Scientist: The target is a bacterial head-tail adaptor protein: MSAGGFRRRVDIYAQVRIDDGAGGYSEGWSLMDTRWGRLINLTARDRIEAMGRQLEVSARLRFRWRDDFPFPALLRIDGSYMLSVGPPVDIGDRRRYLEYDVRSIKEPVAILDPTPTATPQPTPTATE

The starting nanobody, numbered sequentially along its chain, is: QVQLQESGGGLVQAGGSLRVSCAASGRTSSIFAIAWFRQAPGKEREFLAAMLPGGSTYYGDSVRGRFTISRDYAKNSVDLQLDGLRPEDTAVYYCAALLEDVVSTRPERYDYWGQGTQVTVSS

Computed backbone of the complex, before any changes:
Amino acid sequence: MSAGGFRRRVDIYAQVRIDDGAGGYSEGWSLMDTRWGRLINLTARDRIEAMGRQLEVSARLRFRWRDDFPFPALLRIDGSYMLSVGPPVDIGDRRRYLEYDVRSIKEPVAILDPTPTATPQPTPTATE
Amino acid sequence: QVQLQESGGGLVQAGGSLRVSCAASGRTSSIFAIAWFRQAPGKEREFLAAMLPGGSTYYGDSVRGRFTISRDYAKNSVDLQLDGLRPEDTAVYYCAALLEDVVSTRPERYDYWGQGTQVTVSS
């Protein structure tokens, strides 16, 4: 397996819950890390098998193994978002590669802004 | 079983800067988030910023761009850097710990509170 196959920068988000101010919450996503990964197109056989298990899967996303990968995960590649389907899998249980089944999503997602990267437009100081 | 201790408050002139620190002890592995709030006399506690798992941060609208939350690994603390201070920033500054895995700006969601540290900004 050549290292050249891990050439996609992937933003990895963990799910968080956001207080809605009314005693409940909504779902959102917080950036955990950005890592090199490999996007693997599914074969026709793989898609048929996934549909037989009633799973919507459009691709697999492979990383070098680490113990800190989240589930559920939102994964961003080149401005596109993919959502994990099922927990990530340690390929062959050898701690060499970890792989997500993912589906593409186009709907907006609630992403927390992790840092103040721009100064808010100043409000004039009130004179009293 | 979580104890929080603020430090670093004091008197500073307008336009100045101050850093407040929050040290947590006890069952700290149960903490989802550490947040900073402040309370001026006669006002409600106001959310300022939170440190989330993985180093993520979240800011209240009124202080975005002036205050910066960070983790100081040497002191094992969650710090709030207060820049461009104004007399209206005068308040008791509190750190609070949230055990539930939810992002919240509401004080009632937070399970443990420190005793607070006074920040006074003179004109």

Colleague: Every structure and effect here comes from comparing computed models of the complex, with nothing measured.

Scientist: The first variant swaps Val102 to Asp and Val103 to Phe in the binder's CDR3 loop. Val102 rests against target Arg17, Ile18, Asp19 and Tyr25. Val103 touches target Val16 and Ile18 and makes backbone hydrogen bonds with Arg17 and Asp19. What happens?

Colleague: The pair is predicted to destabilize the complex severely, leaving no reliable pose. Asp102 may repel target Asp19, or Phe103 may crowd the target strand. The starting design remains our reference.

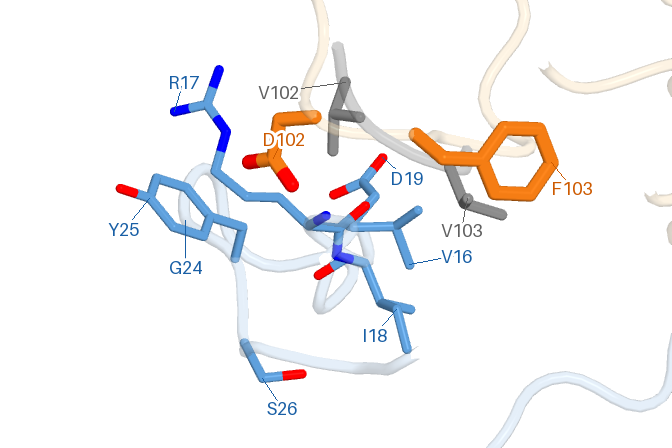
Val102 to Asp and Val103 to Phe on the reference pose near target Val16 to Asp19 and Tyr25, with old side chains gray, new ones orange and target residues blue. Throughout, dashed lines are the polar contacts of just the one model drawn; the text follows the consensus of the predictions, so the two can differ.

Scientist: What about Asp101 to Tyr? This CDR3 aspartate forms a salt bridge and a backbone hydrogen bond with target Arg17.

Colleague: That is predicted to stabilize the complex and becomes the reference. Tyr101 lies against target Ala14, Val16 and Met32 and bonds backbone to backbone with Arg17. The pose shifts, shedding some contacts but bringing binder Phe32 onto target Val16 and binder Pro53 onto target Met32. Covering this nonpolar patch seems worth more than the salt bridge.

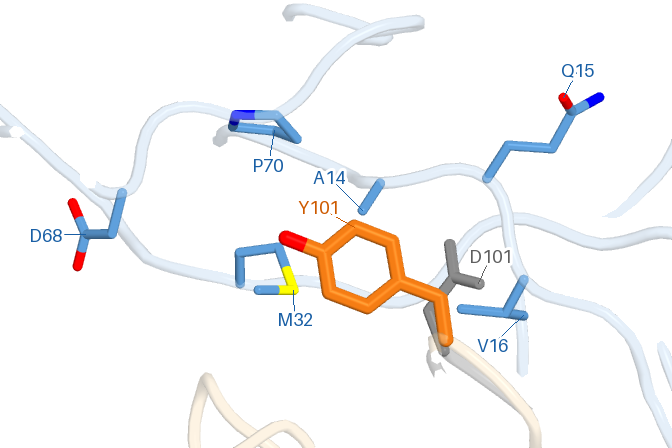
Asp101 to Tyr near target Ala14, Val16 and Met32, with the earlier binder laid onto the new pose.

Scientist: And Tyr101 to Glu, replacing the ring on that patch?

Colleague: The prediction is a destabilized complex, so tyrosine stays. Glu101 only grazes target Arg17, and binder Phe32 and Pro53 lose their new contacts as the pose moves. A carboxylate is probably poor cover for a greasy surface.

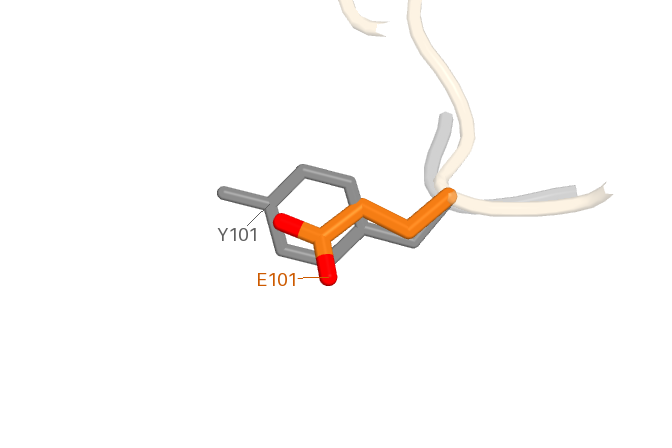
Tyr101 to Glu, with the earlier binder laid onto the new pose and no target residue drawn.

Scientist: In CDR2, Ser56 just brushes target Pro114. What does Ser56 to Gly do?

Colleague: It is predicted to destabilize the complex greatly, and serine is kept. No dependable pose emerges. Such a faint contact doesn't explain the loss, though glycine might loosen a loop that already has glycines at 54 and 55.

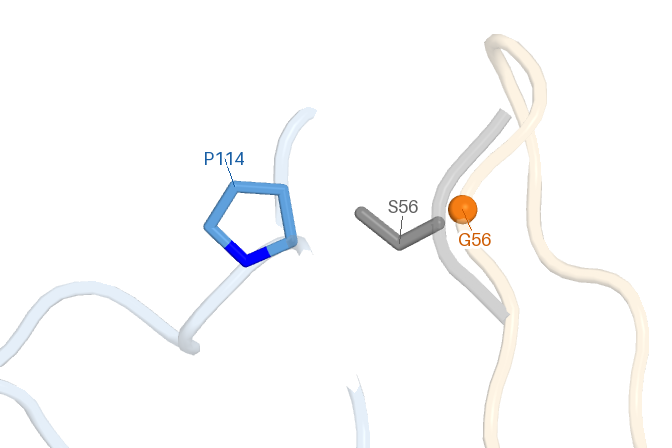
Ser56 to Gly on the reference pose, beside target Pro114.

Scientist: Next come Phe32 to Leu in CDR1 and Leu52 to Val in CDR2. Binder Phe32 contacts target Val16 and Met32, while Leu52 lightly touches target Ser30 and Leu112.

Colleague: Together they are predicted to destabilize the complex strongly, and both are dropped. The binder has no clear placement. Each swap shrinks a hydrophobic side chain and could leave a gap, but their effects can't be separated.

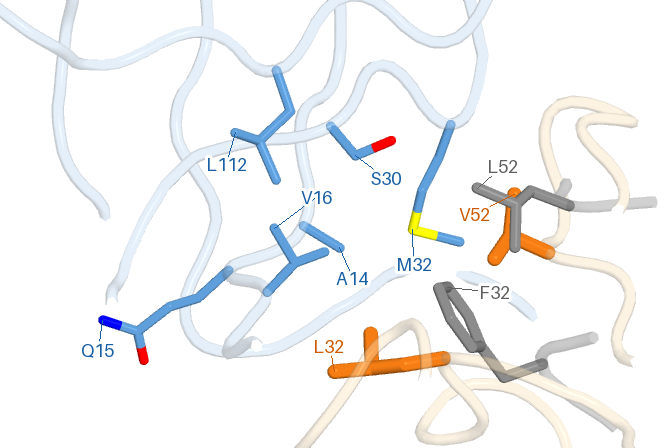
Phe32 to Leu and Leu52 to Val near target Val16, Ser30, Met32 and Leu112.

Scientist: How about Tyr58 to Phe with Ser104 to Asn? Tyr58 in CDR2 leans on target Pro116 and Pro120, and Ser104 in CDR3 hydrogen bonds to target Asp19.

Colleague: A large destabilization is predicted, with no trustworthy pose, so the reference holds. Asparagine may fit poorly where serine meets the aspartate, although losing the tyrosine hydroxyl could also matter.

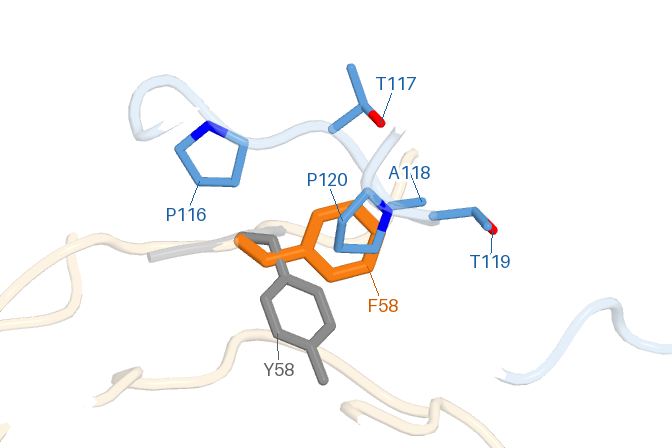
Tyr58 to Phe on the reference pose, alongside target Pro116 to Pro120.

Scientist: Another variant makes two CDR3 swaps, Val102 to Ile and Arg109 to Tyr. Val102 now touches target Arg17 and Tyr25. Arg109 hydrogen bonds to that tyrosine and sits near that arginine.

Colleague: This pair is predicted to stabilize the complex and is carried forward. Ile102 rests on target Arg17, Tyr109 skims target Asp19, and binder Arg106 loses its packing against Asp19. The new contacts explain little. Removing repulsion between two arginines is a plausible reason, but neither swap is isolated.

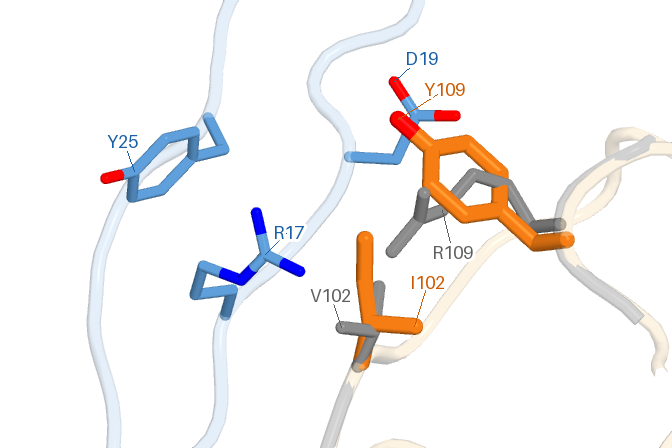
Val102 to Ile and Arg109 to Tyr near target Arg17, Asp19 and Tyr25.

Scientist: What of Pro53 to Lys, Tyr101 to Leu and Thr105 to Lys together? Pro53 in CDR2 touches target Met32. In CDR3, Tyr101 covers the nonpolar patch and Thr105 grazes target Ala118.

Colleague: The three are predicted to stabilize the complex, giving a new reference. Leu101 contacts target Val16 and Met32 and keeps the backbone bond to Arg17. Lys53 only brushes target Leu31 and Met32, and Lys105 has no lasting partner. Leucine apparently suffices for the patch, but the contacts don't show which swap brings the gain.

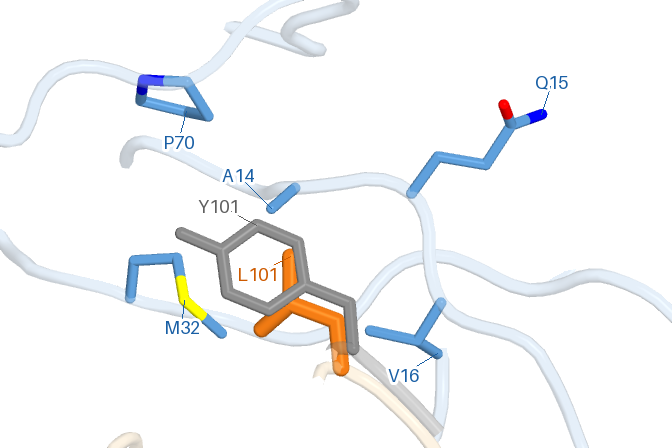
Tyr101 to Leu near target Ala14, Val16 and Met32.

Scientist: Now take the binder swaps Phe32 to Ser, Ser56 to His and Val103 to Tyr. Phe32 sits on target Val16, Ser30 and Met32, and Ser56 skirts target Leu112 to Pro114. Val103 pairs with the target strand and touches its Ile18.

Colleague: They are predicted to destabilize the complex badly, and none is kept. The pose is unresolved. Serine would give up nonpolar cover and tyrosine might disrupt the strand pairing, but any of the three could be responsible.

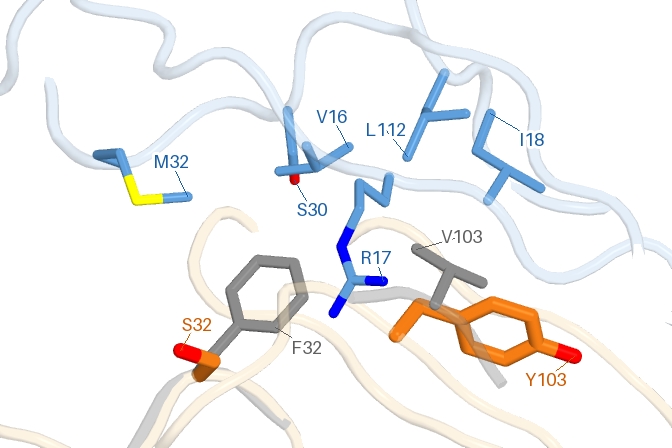
Phe32 to Ser and Val103 to Tyr on the reference pose, near target Val16, Ile18, Ser30 and Met32.

Scientist: And Ser56 to Tyr with Tyr109 to Ser? Binder Ser56 has those same faint contacts, while in this reference binder Tyr109 lies against target Tyr25 and hydrogen bonds to it.

Colleague: The complex is predicted to be heavily destabilized, so the reference stands. In a shifted pose, Tyr56 reaches target Ile18 and Leu112, Ser109 finds no consistent contact, and binder Ser104 loses its packing on target Asp19. Uncovering target Tyr25 may be the cost, though this variant alone can't establish that.

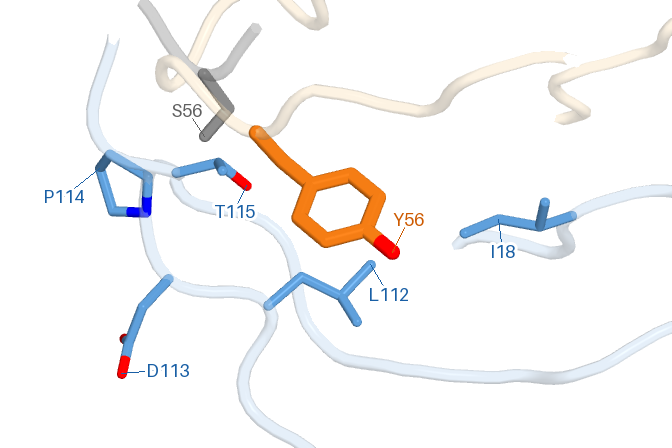
Ser56 to Tyr near target Ile18 and Leu112 to Thr115.

Scientist: Tyr59 in CDR2 has no regular contact with the target. Does Tyr59 to Phe matter?

Colleague: Predicted stability is about the same, and tyrosine stays. The pose moves, but Phe59 also lacks a partner, which suggests the hydroxyl contributes little.

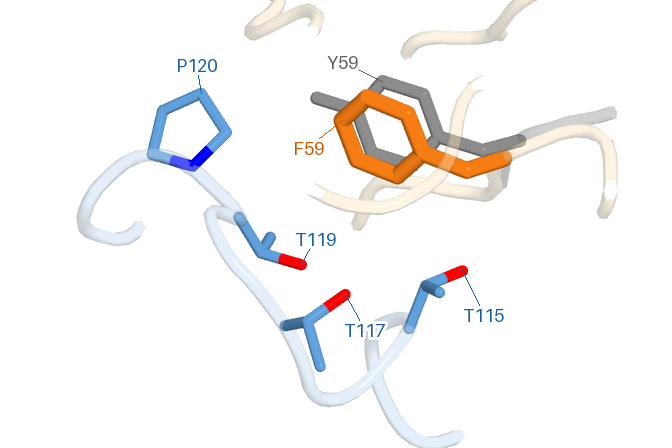
Tyr59 to Phe with target Thr115, Thr117, Thr119 and Pro120.

Scientist: Back in CDR3, what about Leu101 to Phe and Ile102 to Val? Leu101 covers target Val16 and Met32, and Ile102 meets target Arg17 and Tyr25.

Colleague: That combination is predicted to destabilize the complex and is set aside. The pose shifts, with Phe101 adding target Ala14 and Val102 touching only Arg17. Reduced packing at 102 might matter, but valine reaches target Tyr25 in earlier designs, so the cause is uncertain.

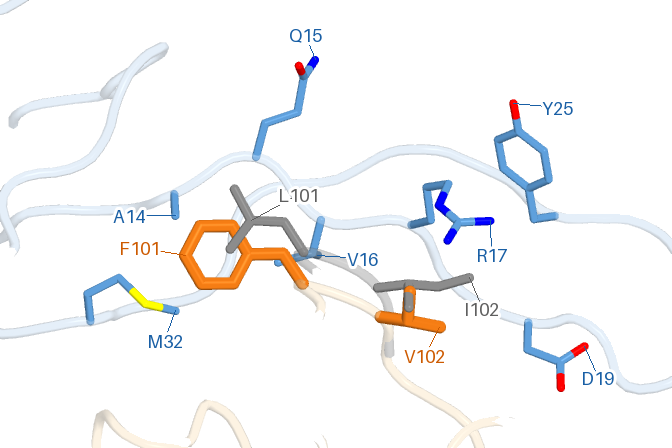
Leu101 to Phe and Ile102 to Val near target Ala14, Val16, Arg17, Tyr25 and Met32.

Scientist: What follows from Phe32 to Trp, where the binder's ring meets target Val16, Ser30 and Met32?

Colleague: It is predicted to destabilize the complex, so phenylalanine remains. Trp32 touches the same residues, but the pose changes and binder Leu101 loses target Met32. The larger ring probably displaces its neighbor on their shared patch.

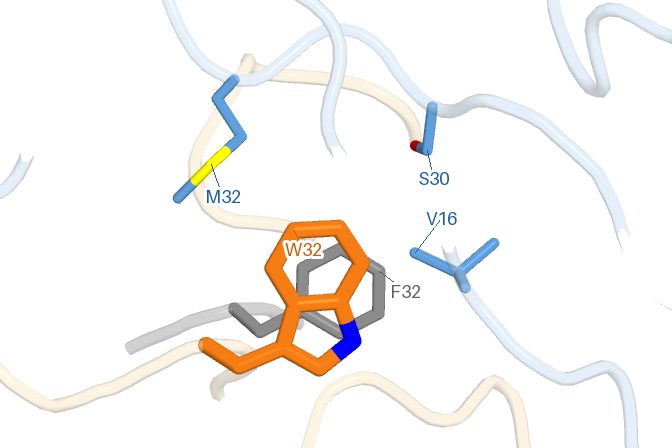
Phe32 to Trp near target Val16, Ser30 and Met32.

Scientist: And Tyr109 to Trp, replacing the binder ring that contacts and hydrogen bonds to target Tyr25?

Colleague: The swap is predicted to leave stability essentially unchanged, and the reference keeps Tyr109. Trp109 lies against target Tyr25 without the hydrogen bond, and binder Ile102 gains contact with target Asp19. Aromatic packing may count for more here than that bond.

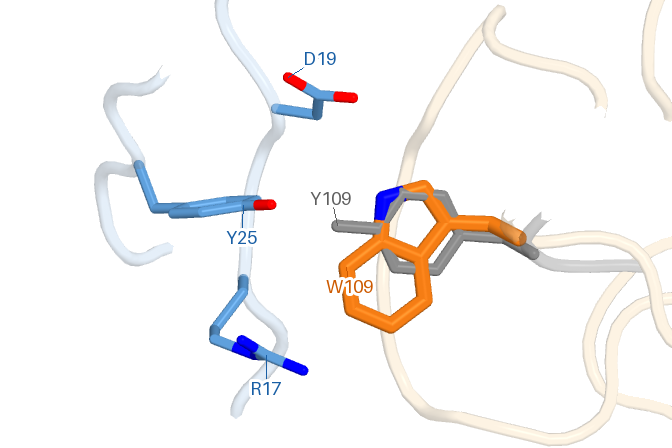
Tyr109 to Trp near target Arg17, Asp19 and Tyr25.

Scientist: Binder Ser104 sits against target Asp19 and hydrogen bonds to it. What does Ser104 to Ala do?

Colleague: This single swap is predicted to destabilize the complex drastically, so serine is retained. There is no credible pose. Alanine lacks only the hydroxyl, which points to the bond with the target's aspartate as an anchor.

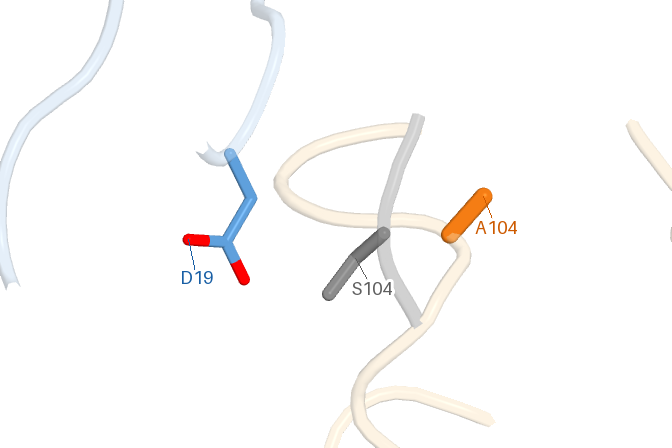
Ser104 to Ala on the reference pose, beside target Asp19.

Scientist: What about Ser56 to Tyr alone, where the binder's serine lightly touches target Leu112, Asp113 and Pro114?

Colleague: It is predicted to stabilize the complex and joins the reference. Tyr56 settles on target Leu112. Binder Gly55 gains a backbone bond to target Thr115, and binder Thr57 both contacts and hydrogen bonds to that threonine. The ring seems to seat CDR2 against this target loop. That also implicates Tyr109 to Ser in the earlier paired loss.

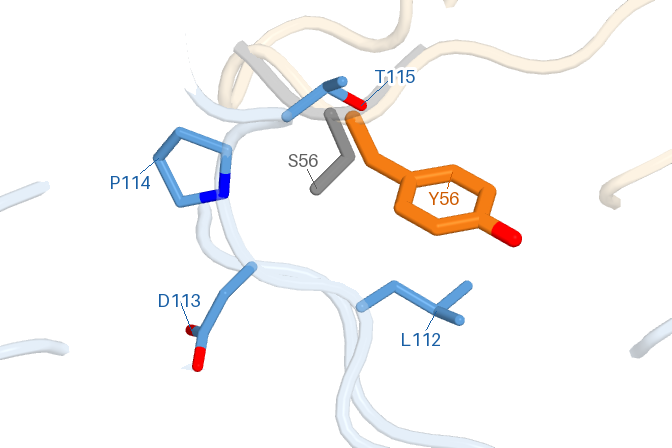
Ser56 to Tyr alongside target Leu112 to Thr115.

Scientist: How do Thr57 to Ser and Ser104 to Ile fare? These binder residues hydrogen bond to target Thr115 and Asp19, respectively.

Colleague: They are predicted to destabilize the complex sharply, and neither is adopted. No pose is well defined. Isoleucine, like alanine, has no hydroxyl to offer target Asp19, which could be explanation enough. The effect of Ser57 alone is unknown.

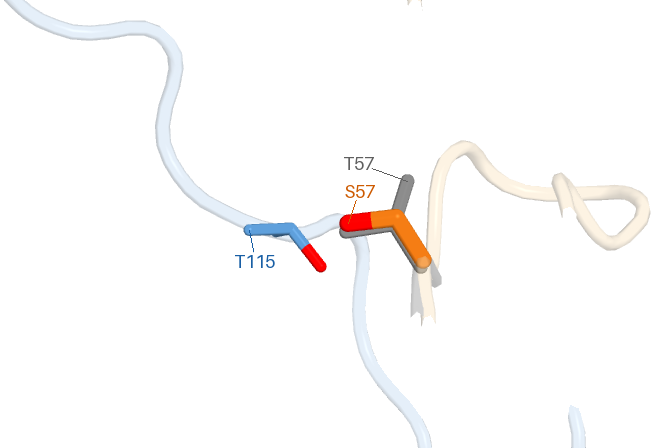
Thr57 to Ser on the reference pose, beside target Thr115.

Scientist: Arg106 in CDR3 forms a salt bridge with target Asp19. What about Arg106 to Lys?

Colleague: Little change in stability is predicted, so arginine stays. Lys106 keeps the salt bridge and rests against the aspartate, suggesting that either positive side chain serves.

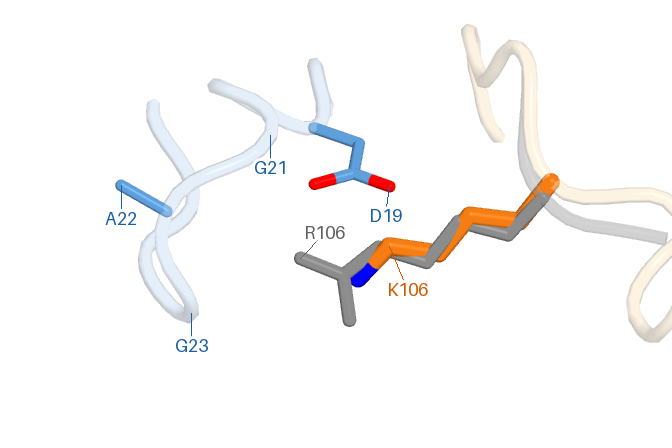
Arg106 to Lys near target Asp19 and Gly21 to Gly23.

Scientist: Which design comes out best overall?

Colleague: The one carrying Pro53 to Lys, Ser56 to Tyr, Asp101 to Leu, Val102 to Ile, Thr105 to Lys and Arg109 to Tyr. Its interface is modelled with confidence, and its complex is predicted to be far more stable than the starting one. Its sequence is: QVQLQESGGGLVQAGGSLRVSCAASGRTSSIFAIAWFRQAPGKEREFLAAMLKGGYTYYGDSVRGRFTISRDYAKNSVDLQLDGLRPEDTAVYYCAALLELIVSKRPEYYDYWGQGTQVTVSS

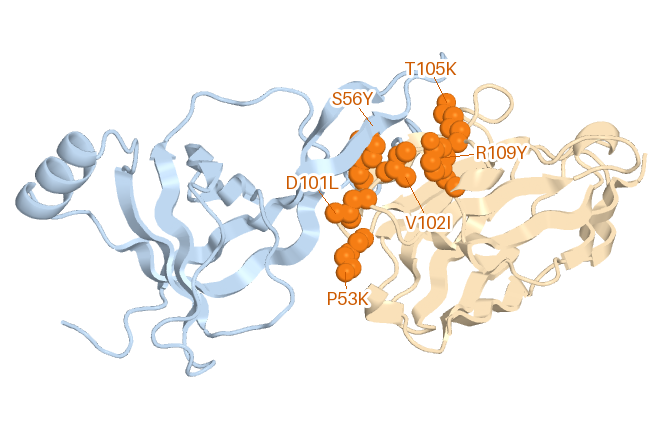
The whole final complex, with the target pale blue, the binder pale orange and side chains that differ from the start as orange spheres.

Scientist: So what does this target want from a binder?

Colleague: The predictions favor a CDR3 that pairs with the target strand at Arg17 and Asp19 through the backbone of binder positions 101 and 103. They favor hydrophobic side chains along that stretch, with Leu101 joining binder Phe32 over target Val16 and Met32. Binder Ile102 and Val103 complete the packing, though neither position is varied alone.

Target Asp19 is best served by serine at binder position 104, with arginine or lysine at 106, while binder Glu100 supplies a salt bridge to target Arg17. Aromatic rings suit two further binder sites: tyrosine or tryptophan at 109 against target Tyr25, and tyrosine at 56 against target Leu112, where binder Gly55 and Thr57 can then bond to target Thr115.

On the binder, the predictions argue against an acid at 101, tryptophan at 32, glycine at 56 and giving up Ser104. Less certainly, because those swaps come in combinations, they also disfavor shrinking 32 or 109, an acid at 102 and a bulky ring at 103.